The surface covered by this nanobody was a patch of helices and adjoining loops on a bacterial SnoaL-like domain-containing protein, where exposed nonpolar groups lay among acidic side chains.

Target sequence: MESTNIIEQYLKALEVGSYEEMMKLFTSDAIIHSPLYGEVKASKFYEDLFADTSESKITLLNIFKGEDDFTGAGHFRYDWKMADGTPVSFECVDVFKFSEDNLINKLTIIYDTAGTRPAFEKMKS

Starting nanobody: EVQLVESGGGLVQTGDSLRLSCAASGSTSGIIVMAWFRQAPGKQRELVARVLLSGTTEYADFAKVRFTISRDTAKQTVYLQMSSLRPEDTAVYYCAVKKDGKEYWGQGTQVTVSS

In silico complex, binder last:
């Protein structure tokens, strides 16, 4: 399975909010590095994210391959409506590390938190 | 599609307890949140409590001490144990679940607490 296909499947699962489809893409020990949620197992991260989300719209901008076969990145716009109804939007780059079985073992989420952090902290208060 | 059926409501006196039940049926795999909401006459619907797939529970401030949410995963059923009921707890109580980015709602069960 090519890394481009895995990244596209990931973004679709993220947009739909499908926990079952999302978990199929990760190794059991996969770790997410999130600016808002910290370093968390993928299973817990997406449980929390989908519980905190009312709607997601993903606009794919580009997909990049790393120098080796085990690294890739997706560049996209995320229009995120939080569970309290607050909308935030940002451009995001996710950096993916893949296992030899073509599953995501590590995902690093990179974006400017200036808009999202205040909204997120208010929702969590 | 998910169908939700609430039960256990009724008329009780101040200080009584009630246990609400909500059975989910249909395409229930992938439910990540099961929750109870309530709506008193003339007021907006408000969260009472929710339980996540991991078992993590969250409560509204008014519910933290007196109410307990739990789930039976084998039966796909969520419960709300309500104790020390007060007249201000009078409302229609709604079960809700989240699956695949969508929310599903029951028809509601009436709880009336008399003084």
């Amino acid at each position: 399975m090519e890394s481009t296909n895995i990244i596209e499947q990931y973004l679709k699962a993220l947009e739909v909010g499908s926990y079952e489809e999302m978990m199929k893409l990760f190794t059991s020990d996969a770790i997410i590095h999130s600016p808002l949620y910290g370093e968390v197992k993928a299973s817990k991260f997406y449980e929390d994210l989908f519980a905190d989300t009312s709607e997601s719209k993903i606009t794919l901008l580009n997909i990049f391959k790393g120098e080796d076969d085990f690294t890739g990145a997706g560049h996209f716009r995320y229009d995120w409506k939080m569970a309290d109804g607050t909308p935030v939007s940002f451009e995001c780059v996710d950096v993916f590390k893949f296992s030899e079985d073509n599953l995501i073992n590590k995902l690093t989420i990179i974006y400017d938190t200036a808009g999202t952090r205040p909204a997120f902290e208010k929702m969590k208060s | 599609e998910v169908q939700l059926v609430e039960s256990g409501g009724g008329l009780v006196q101040t200080g009584d307890s009630l246990r609400l039940s909500c059975a989910a049926s249909g395409s229930t795999s992938g439910i990540i949140v099961m929750a109870w909401f309530r709506q008193a006459p003339g007021k907006q619907r408000e969260l009472v409590a929710r339980v996540l797939l991991s078992g993590t529970t969250e409560y509204a401030d008014f519910a933290k001490v007196r109410f307990t949410i739990s789930r039976d995963t084998a039966k796909q059923t969520v419960y709300l144990q309500m104790s020390s009921l007060r007249p201000e707890d009078t409302a229609v109580y709604y079960c809700a679940v989240k699956k695949d980015g969508k929310e599903y709602w029951g028809q509601g069960t009436q709880v009336t607490v008399s003084s």

Numbering ran sequentially along each chain, without an antibody scheme. All structures and outcomes were computed, so the verdicts reflect predictions rather than measured affinities. Each step changed the parent, meaning the best design up to that point.

The first step was p.Val33Ile + p.Lys98Asn. In CDR1, Val33 had rested on target Ala51, while Lys98 in CDR3 hydrogen-bonded to the backbone of target Phe50 and Thr53. For this binder, predicted association was strongly disfavored relative to the parent. No reliable pose emerged. Asparagine may have been too short to reach the backbone, though the added bulk at 33 could also have mattered.

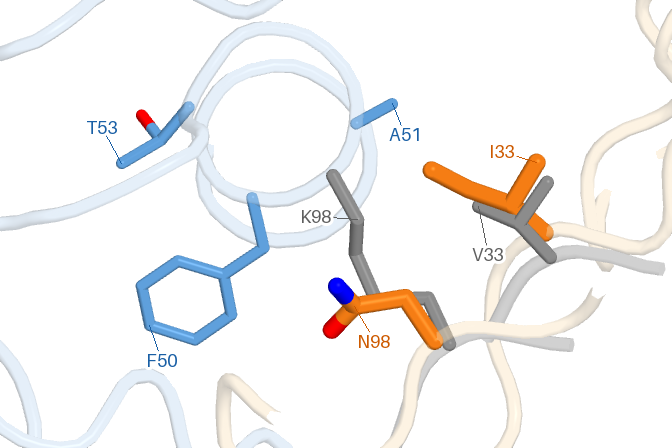
The changes p.Val33Ile + p.Lys98Asn by target Phe50, Ala51 and Thr53, with old side chains gray, new ones orange and target residues blue. Here and below, any dashes link polar atoms that lie close in one sampled model; the description keeps to bonds found in a majority of the models.

Next came p.Leu52Asn + p.Asp100Ile. Leu52 in CDR2 had lain against target Glu47 and Ala51, and Asp100 in CDR3 had hydrogen-bonded to target Ser18. With these changes, affinity was expected to fall steeply. The model could not place the binder with confidence, perhaps because a nonpolar contact had turned polar and a hydrogen-bonding group was gone.

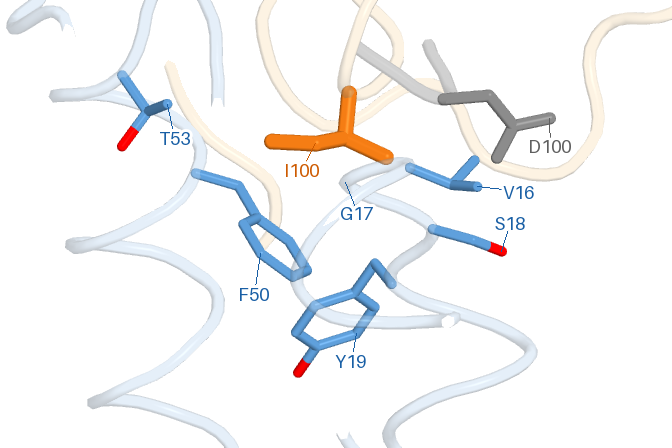
The change p.Asp100Ile, overlaid on the parent's pose, near target Gly17 and Ser18.

The step p.Arg50Phe + p.Leu52Ile + p.Leu53Ile reworked CDR2. Arg50 had formed a salt bridge with target Asp52 and a hydrogen bond to the Ala51 backbone, while the leucines covered target Tyr19, Glu47 and Ala51. The modelled interaction lost much of its strength, and its geometry was uncertain. Phenylalanine could supply neither of arginine's bonds, and the isoleucines may have fitted poorly.

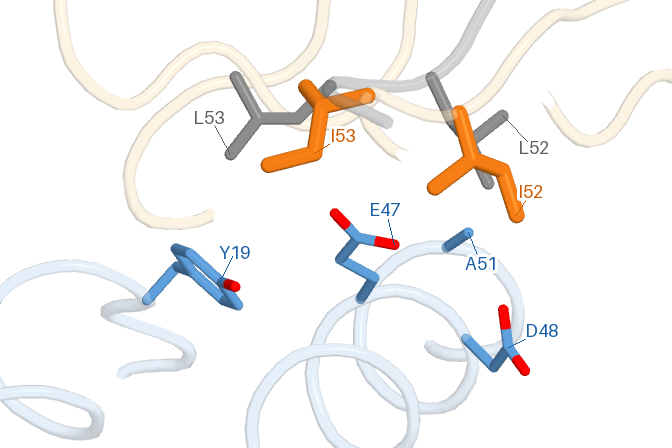
The changes p.Leu52Ile + p.Leu53Ile beside target Tyr19, Glu47 and Ala51.

In p.Gly30Asn + p.Leu52Ile + p.Leu53Ile, the same leucines were replaced along with a CDR1 glycine that had only grazed target Glu20. The predicted effect on binding was strongly negative, again without a dependable pose. Since Arg50 was intact, suspicion fell on the shared isoleucine pair, although neither member was tested alone.

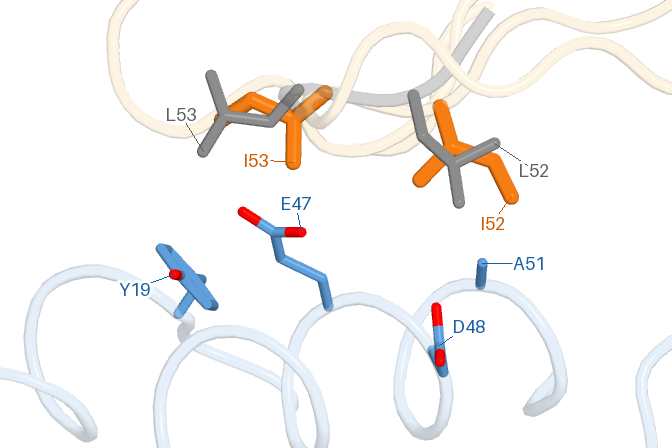
The changes p.Leu52Ile + p.Leu53Ile with target Tyr19, Glu47, Asp48 and Ala51.

The following step was p.Leu53Val + p.Gly101Tyr. Leu53 had contacted target Tyr19 and Glu47, and Gly101 in CDR3 had merely brushed target Val16, Gly17 and Ser54. Together these changes raised predicted affinity, and both were carried forward. Val53 kept the leucine's partners. Tyr101 spread over target Val16, Gly17, Phe50, Thr53, Ser54 and Ser56, hydrogen-bonding to Ser56 and the Leu14 backbone. Binder Ile32 and Lys98 gained contacts with target Ala51, while Leu52 lost that contact and Arg50 lost both its bonds. The ring probably outweighed those losses by filling space that glycine had left empty.

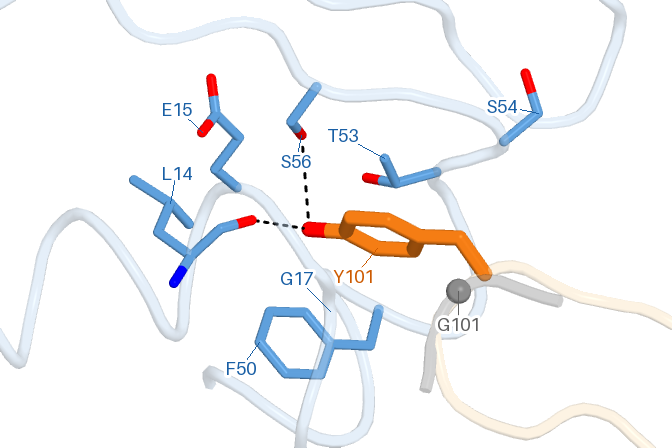
The change p.Gly101Tyr among target Leu14, Gly17, Phe50, Thr53 and Ser56.

Then p.Ile32Ala + p.Ser54Asp + p.Tyr101Gly was tried. Besides removing that ring, it altered Ile32, which had touched target Tyr19, Phe50 and Ala51, and binder Ser54, which had hydrogen-bonded to target Glu47. Computed association was heavily disfavored against the parent, and no credible complex formed. Two packing groups had shrunk, and the aspartate may have repelled Glu47.

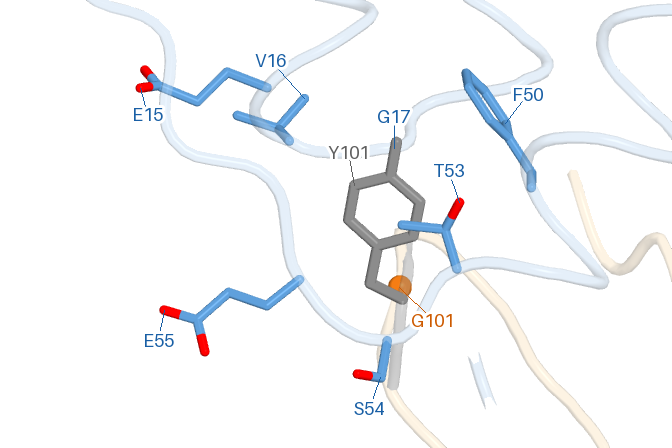
The change p.Tyr101Gly, overlaid on the parent's pose, near target Val16, Gly17 and Phe50.

The step p.Ile32Leu + p.Leu52Met revisited Ile32, on target Tyr19, Phe50 and Ala51, and Leu52, now on Glu47 alone. Affinity was predicted to rise, and this variant became the parent. Leu32 retained all three partners and added target Glu47, while Met52 stayed against Glu47. Leucine's branch, farther from the backbone, may have suited the patch better, but methionine's share could not be separated.

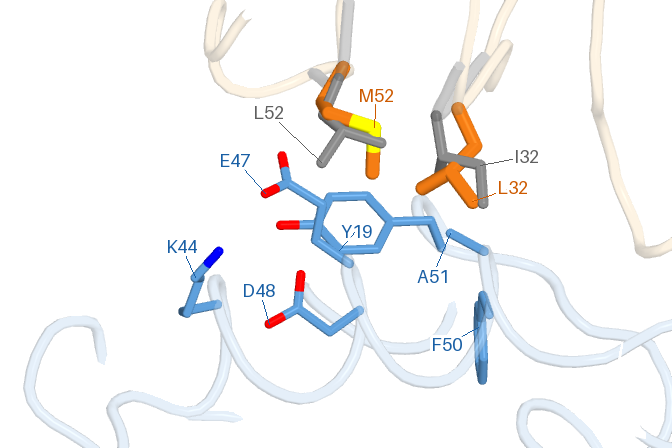
The changes p.Ile32Leu + p.Leu52Met against target Tyr19, Glu47, Phe50 and Ala51.

In p.Leu32Val + p.Lys98Tyr + p.Asp100Asn, Leu32 was shortened and two CDR3 residues were replaced. Lys98 had bonded to the backbone of target Phe50, Ala51 and Thr53, whereas Asp100 by now only skimmed target residues 16 to 18. The modelled interaction was far weaker than the parent's. Val32 no longer reached Phe50 or Ala51, Tyr98 leaned on Ala51 but kept only the Thr53 bond, and Asn100 remained marginal. A single hydroxyl presumably could not replace an ammonium group serving several carbonyls.

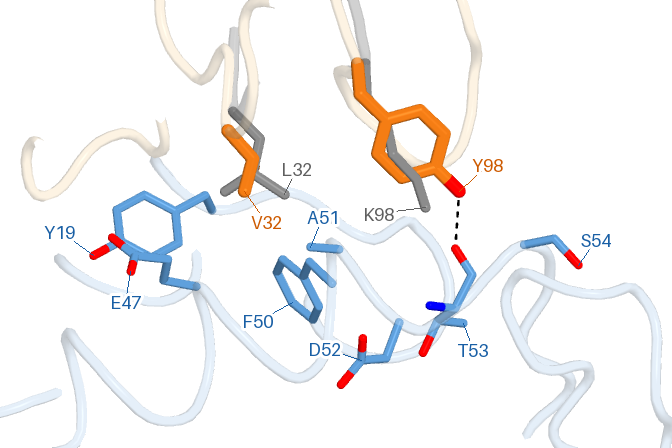
The changes p.Leu32Val + p.Lys98Tyr near target Tyr19, Phe50, Ala51 and Thr53.

The pair p.Lys98Tyr + p.Tyr101Phe replaced the same backbone-binding lysine and removed the hydroxyl from the ring bonded to target Leu14 and Ser56. Its computed effect on binding was sharply negative. No trustworthy pose remained, plausibly because two hydrogen-bonding anchors were disturbed at once.

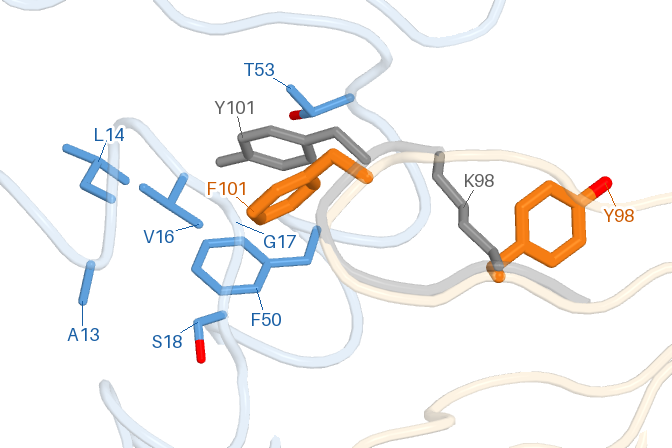
The changes p.Lys98Tyr + p.Tyr101Phe, overlaid on the parent's pose, near target Leu14, Phe50 and Thr53.

Next was p.Arg50Tyr + p.Tyr101Leu. Arg50 by then scarcely met target Ala51, while Tyr101 both packed and hydrogen-bonded. These changes lowered predicted affinity. Tyr50 found no lasting partner, and Asp100 settled against target Ser18. Leu101 preserved most of the packing and reached target Glu55 but made neither hydrogen bond, suggesting that nonpolar bulk was only a partial substitute.

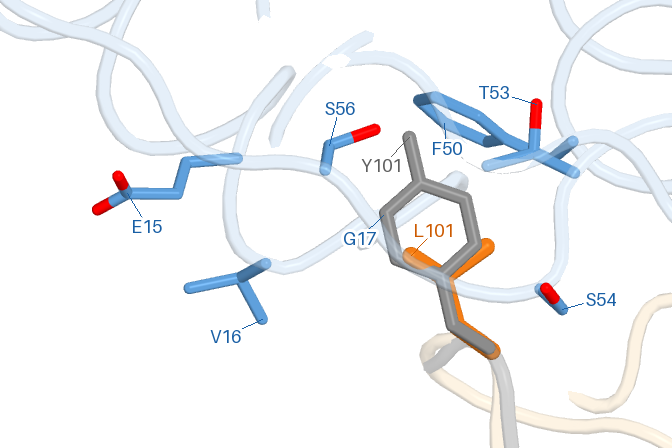
The change p.Tyr101Leu by target Val16, Gly17, Phe50, Thr53 and Ser56.

The step p.Leu32Ser + p.Tyr101Leu repeated that tyrosine replacement and changed the leucine lying across target Tyr19, Glu47, Phe50 and Ala51. Predicted association was strongly disfavored relative to the parent. Ser32 held no stable contact, and Leu101 packed as in the previous step. Binder Val33 regained target Ala51, and Arg50 regained its salt bridge to target Asp52 but approached the like-charged Lys124. The deeper drop pointed to the loss of packing at 32.

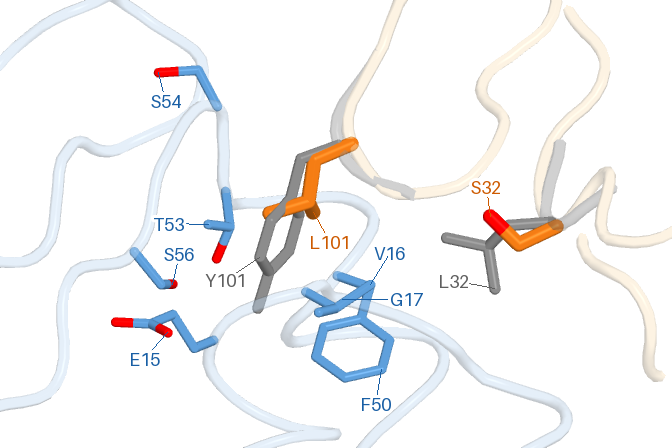
The changes p.Leu32Ser + p.Tyr101Leu, with target Val16, Gly17, Phe50 and Thr53.

With p.Leu32Ala + p.Lys98Pro, both residues that had met target Phe50 and Ala51 from these positions were exchanged. Affinity was expected to fall a long way, and the binder's placement was unresolved. Alanine probably lacked reach, while proline could donate no hydrogen bond and may have distorted CDR3.

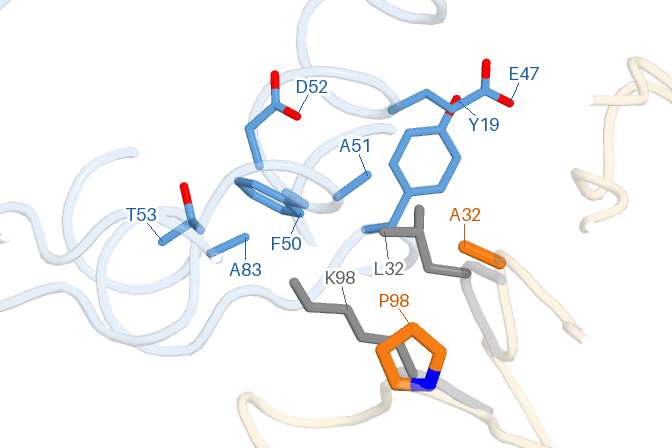
The changes p.Leu32Ala + p.Lys98Pro, overlaid on the parent's pose, near target Tyr19, Phe50, Ala51 and Thr53.

The combination p.Leu32Ala + p.Tyr101Phe altered the two side chains that had packed against target Phe50. The modelled interaction lost considerable strength and gave no convincing pose. Keeping Lys98 and an aromatic ring at 101 apparently could not offset the missing leucine and hydroxyl.

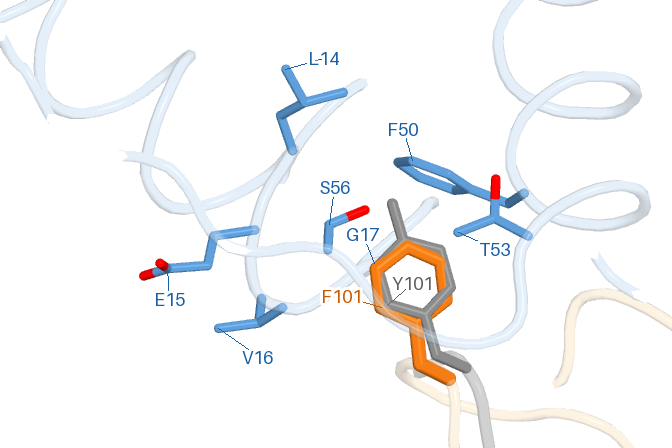
The change p.Tyr101Phe near target Leu14, Val16, Phe50 and Ser56.

The step p.Gly30Asn + p.Val33Ala + p.Asp100Tyr changed three residues with only glancing contacts, to target Glu20, Ala51 and residues 16 to 18, respectively. The predicted effect on binding was positive, and all three were kept. Asn30 nestled against target Ser18 and Glu20, hydrogen-bonding to Ser18 and the backbone of Tyr19 and Glu20, with a further bond from its own backbone to Glu20. Tyr100 lay on Ser18, Ala33 had no persistent contact, and Tyr101 lost its bond to target Ser56. The new network was the likeliest source of the gain, which also suggested that the isoleucines had caused Asn30's earlier poor showing.

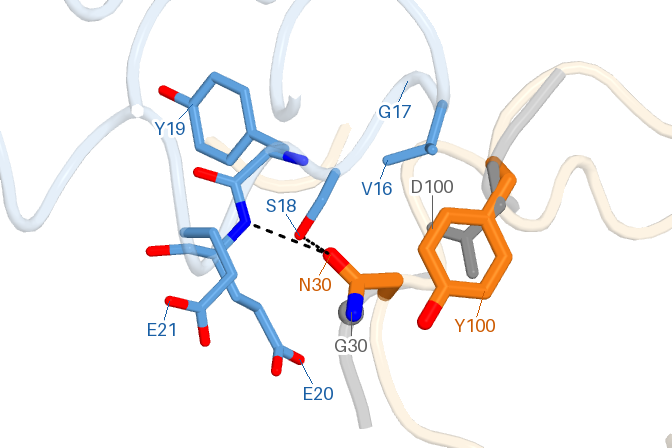
The changes p.Gly30Asn + p.Asp100Tyr around target Ser18, Tyr19 and Glu20.

Then came p.Asn30Asp + p.Ser54Lys + p.Tyr100Val, affecting Asn30's network, binder Ser54's bonds to target Glu47 and Tyr100's contact with target Ser18. These changes greatly lowered predicted affinity, leaving the pose undetermined. Aspartate lacked the amide donor and may have been repelled by target Glu20. Lysine offered a charge complementary to Glu47, but that did not rescue the combination.

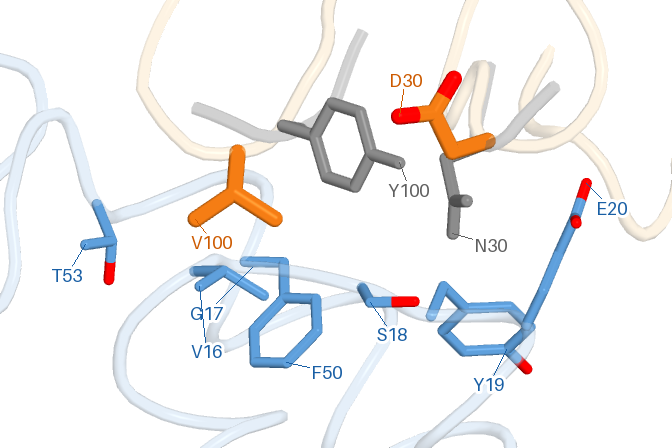
The changes p.Asn30Asp + p.Tyr100Val, overlaid on the parent's pose, near target Ser18, Tyr19 and Glu20.

In p.Asn30Pro + p.Val53Trp + p.Thr56Tyr, Asn30 was replaced along with Val53, which had sat on target Tyr19 and Glu47, and Thr56, which hardly reached Glu47. Computed association was strongly disfavored against the parent, with no secure placement. Proline could not reproduce Asn30's bonds, and two large rings may have crowded CDR2.

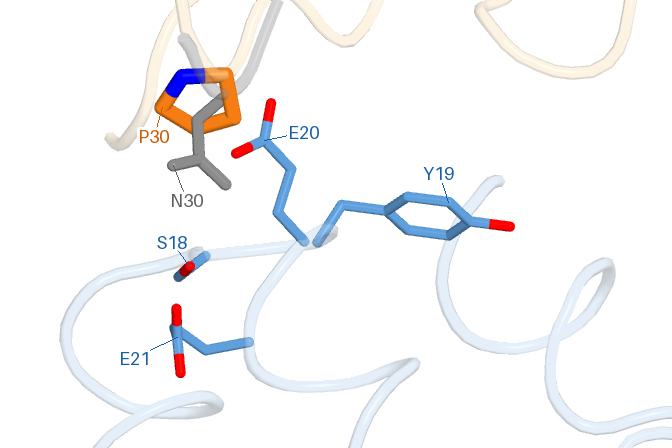
The change p.Asn30Pro, overlaid on the parent's pose, beside target Ser18, Tyr19 and Glu20.

The best design overall carried p.Gly30Asn + p.Ile32Leu + p.Val33Ala + p.Leu52Met + p.Leu53Val + p.Asp100Tyr + p.Gly101Tyr. Its predicted binding was far better than the starting nanobody's, and its interface was modelled with confidence.

Final sequence: EVQLVESGGGLVQTGDSLRLSCAASGSTSNILAMAWFRQAPGKQRELVARVMVSGTTEYADFAKVRFTISRDTAKQTVYLQMSSLRPEDTAVYYCAVKKYYKEYWGQGTQVTVSS

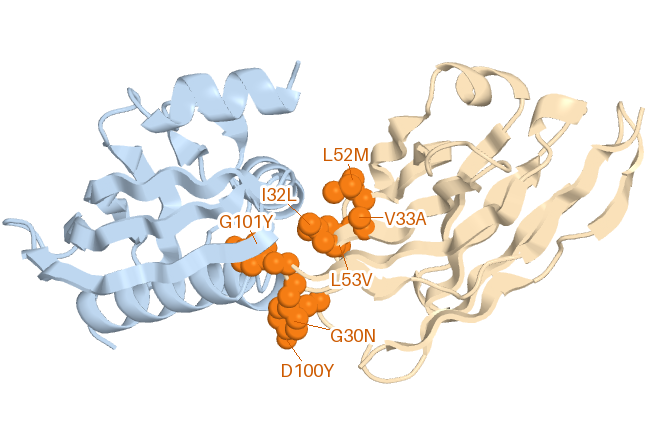
The whole final complex, with the target pale blue, the binder pale orange and side chains differing from the start as orange spheres.

On this target, the predictions favored nonpolar packing combined with hydrogen bonds to exposed backbone, although no change was tested singly. At binder position 32 they favored leucine, long enough to span target Tyr19, Glu47, Phe50 and Ala51. At 101 they favored tyrosine, with its ring by target Val16, Gly17 and Phe50 and a bond to the Leu14 backbone. Lysine at 98 served the backbone of target Phe50, Ala51 and Thr53, while asparagine at 30 and tyrosine at 100 engaged the region around target Ser18. In CDR2, the preferred set around target Glu47 was Met52, Val53 and a small hydrogen-bonding serine at 54.

The predictions disfavored combinations that shrank position 32, replaced Lys98 or Tyr101, or put isoleucine at both 52 and 53. Aspartate facing target Glu20 or Glu47, and proline at 30 or 98, likewise appeared only in variants predicted to bind much more weakly.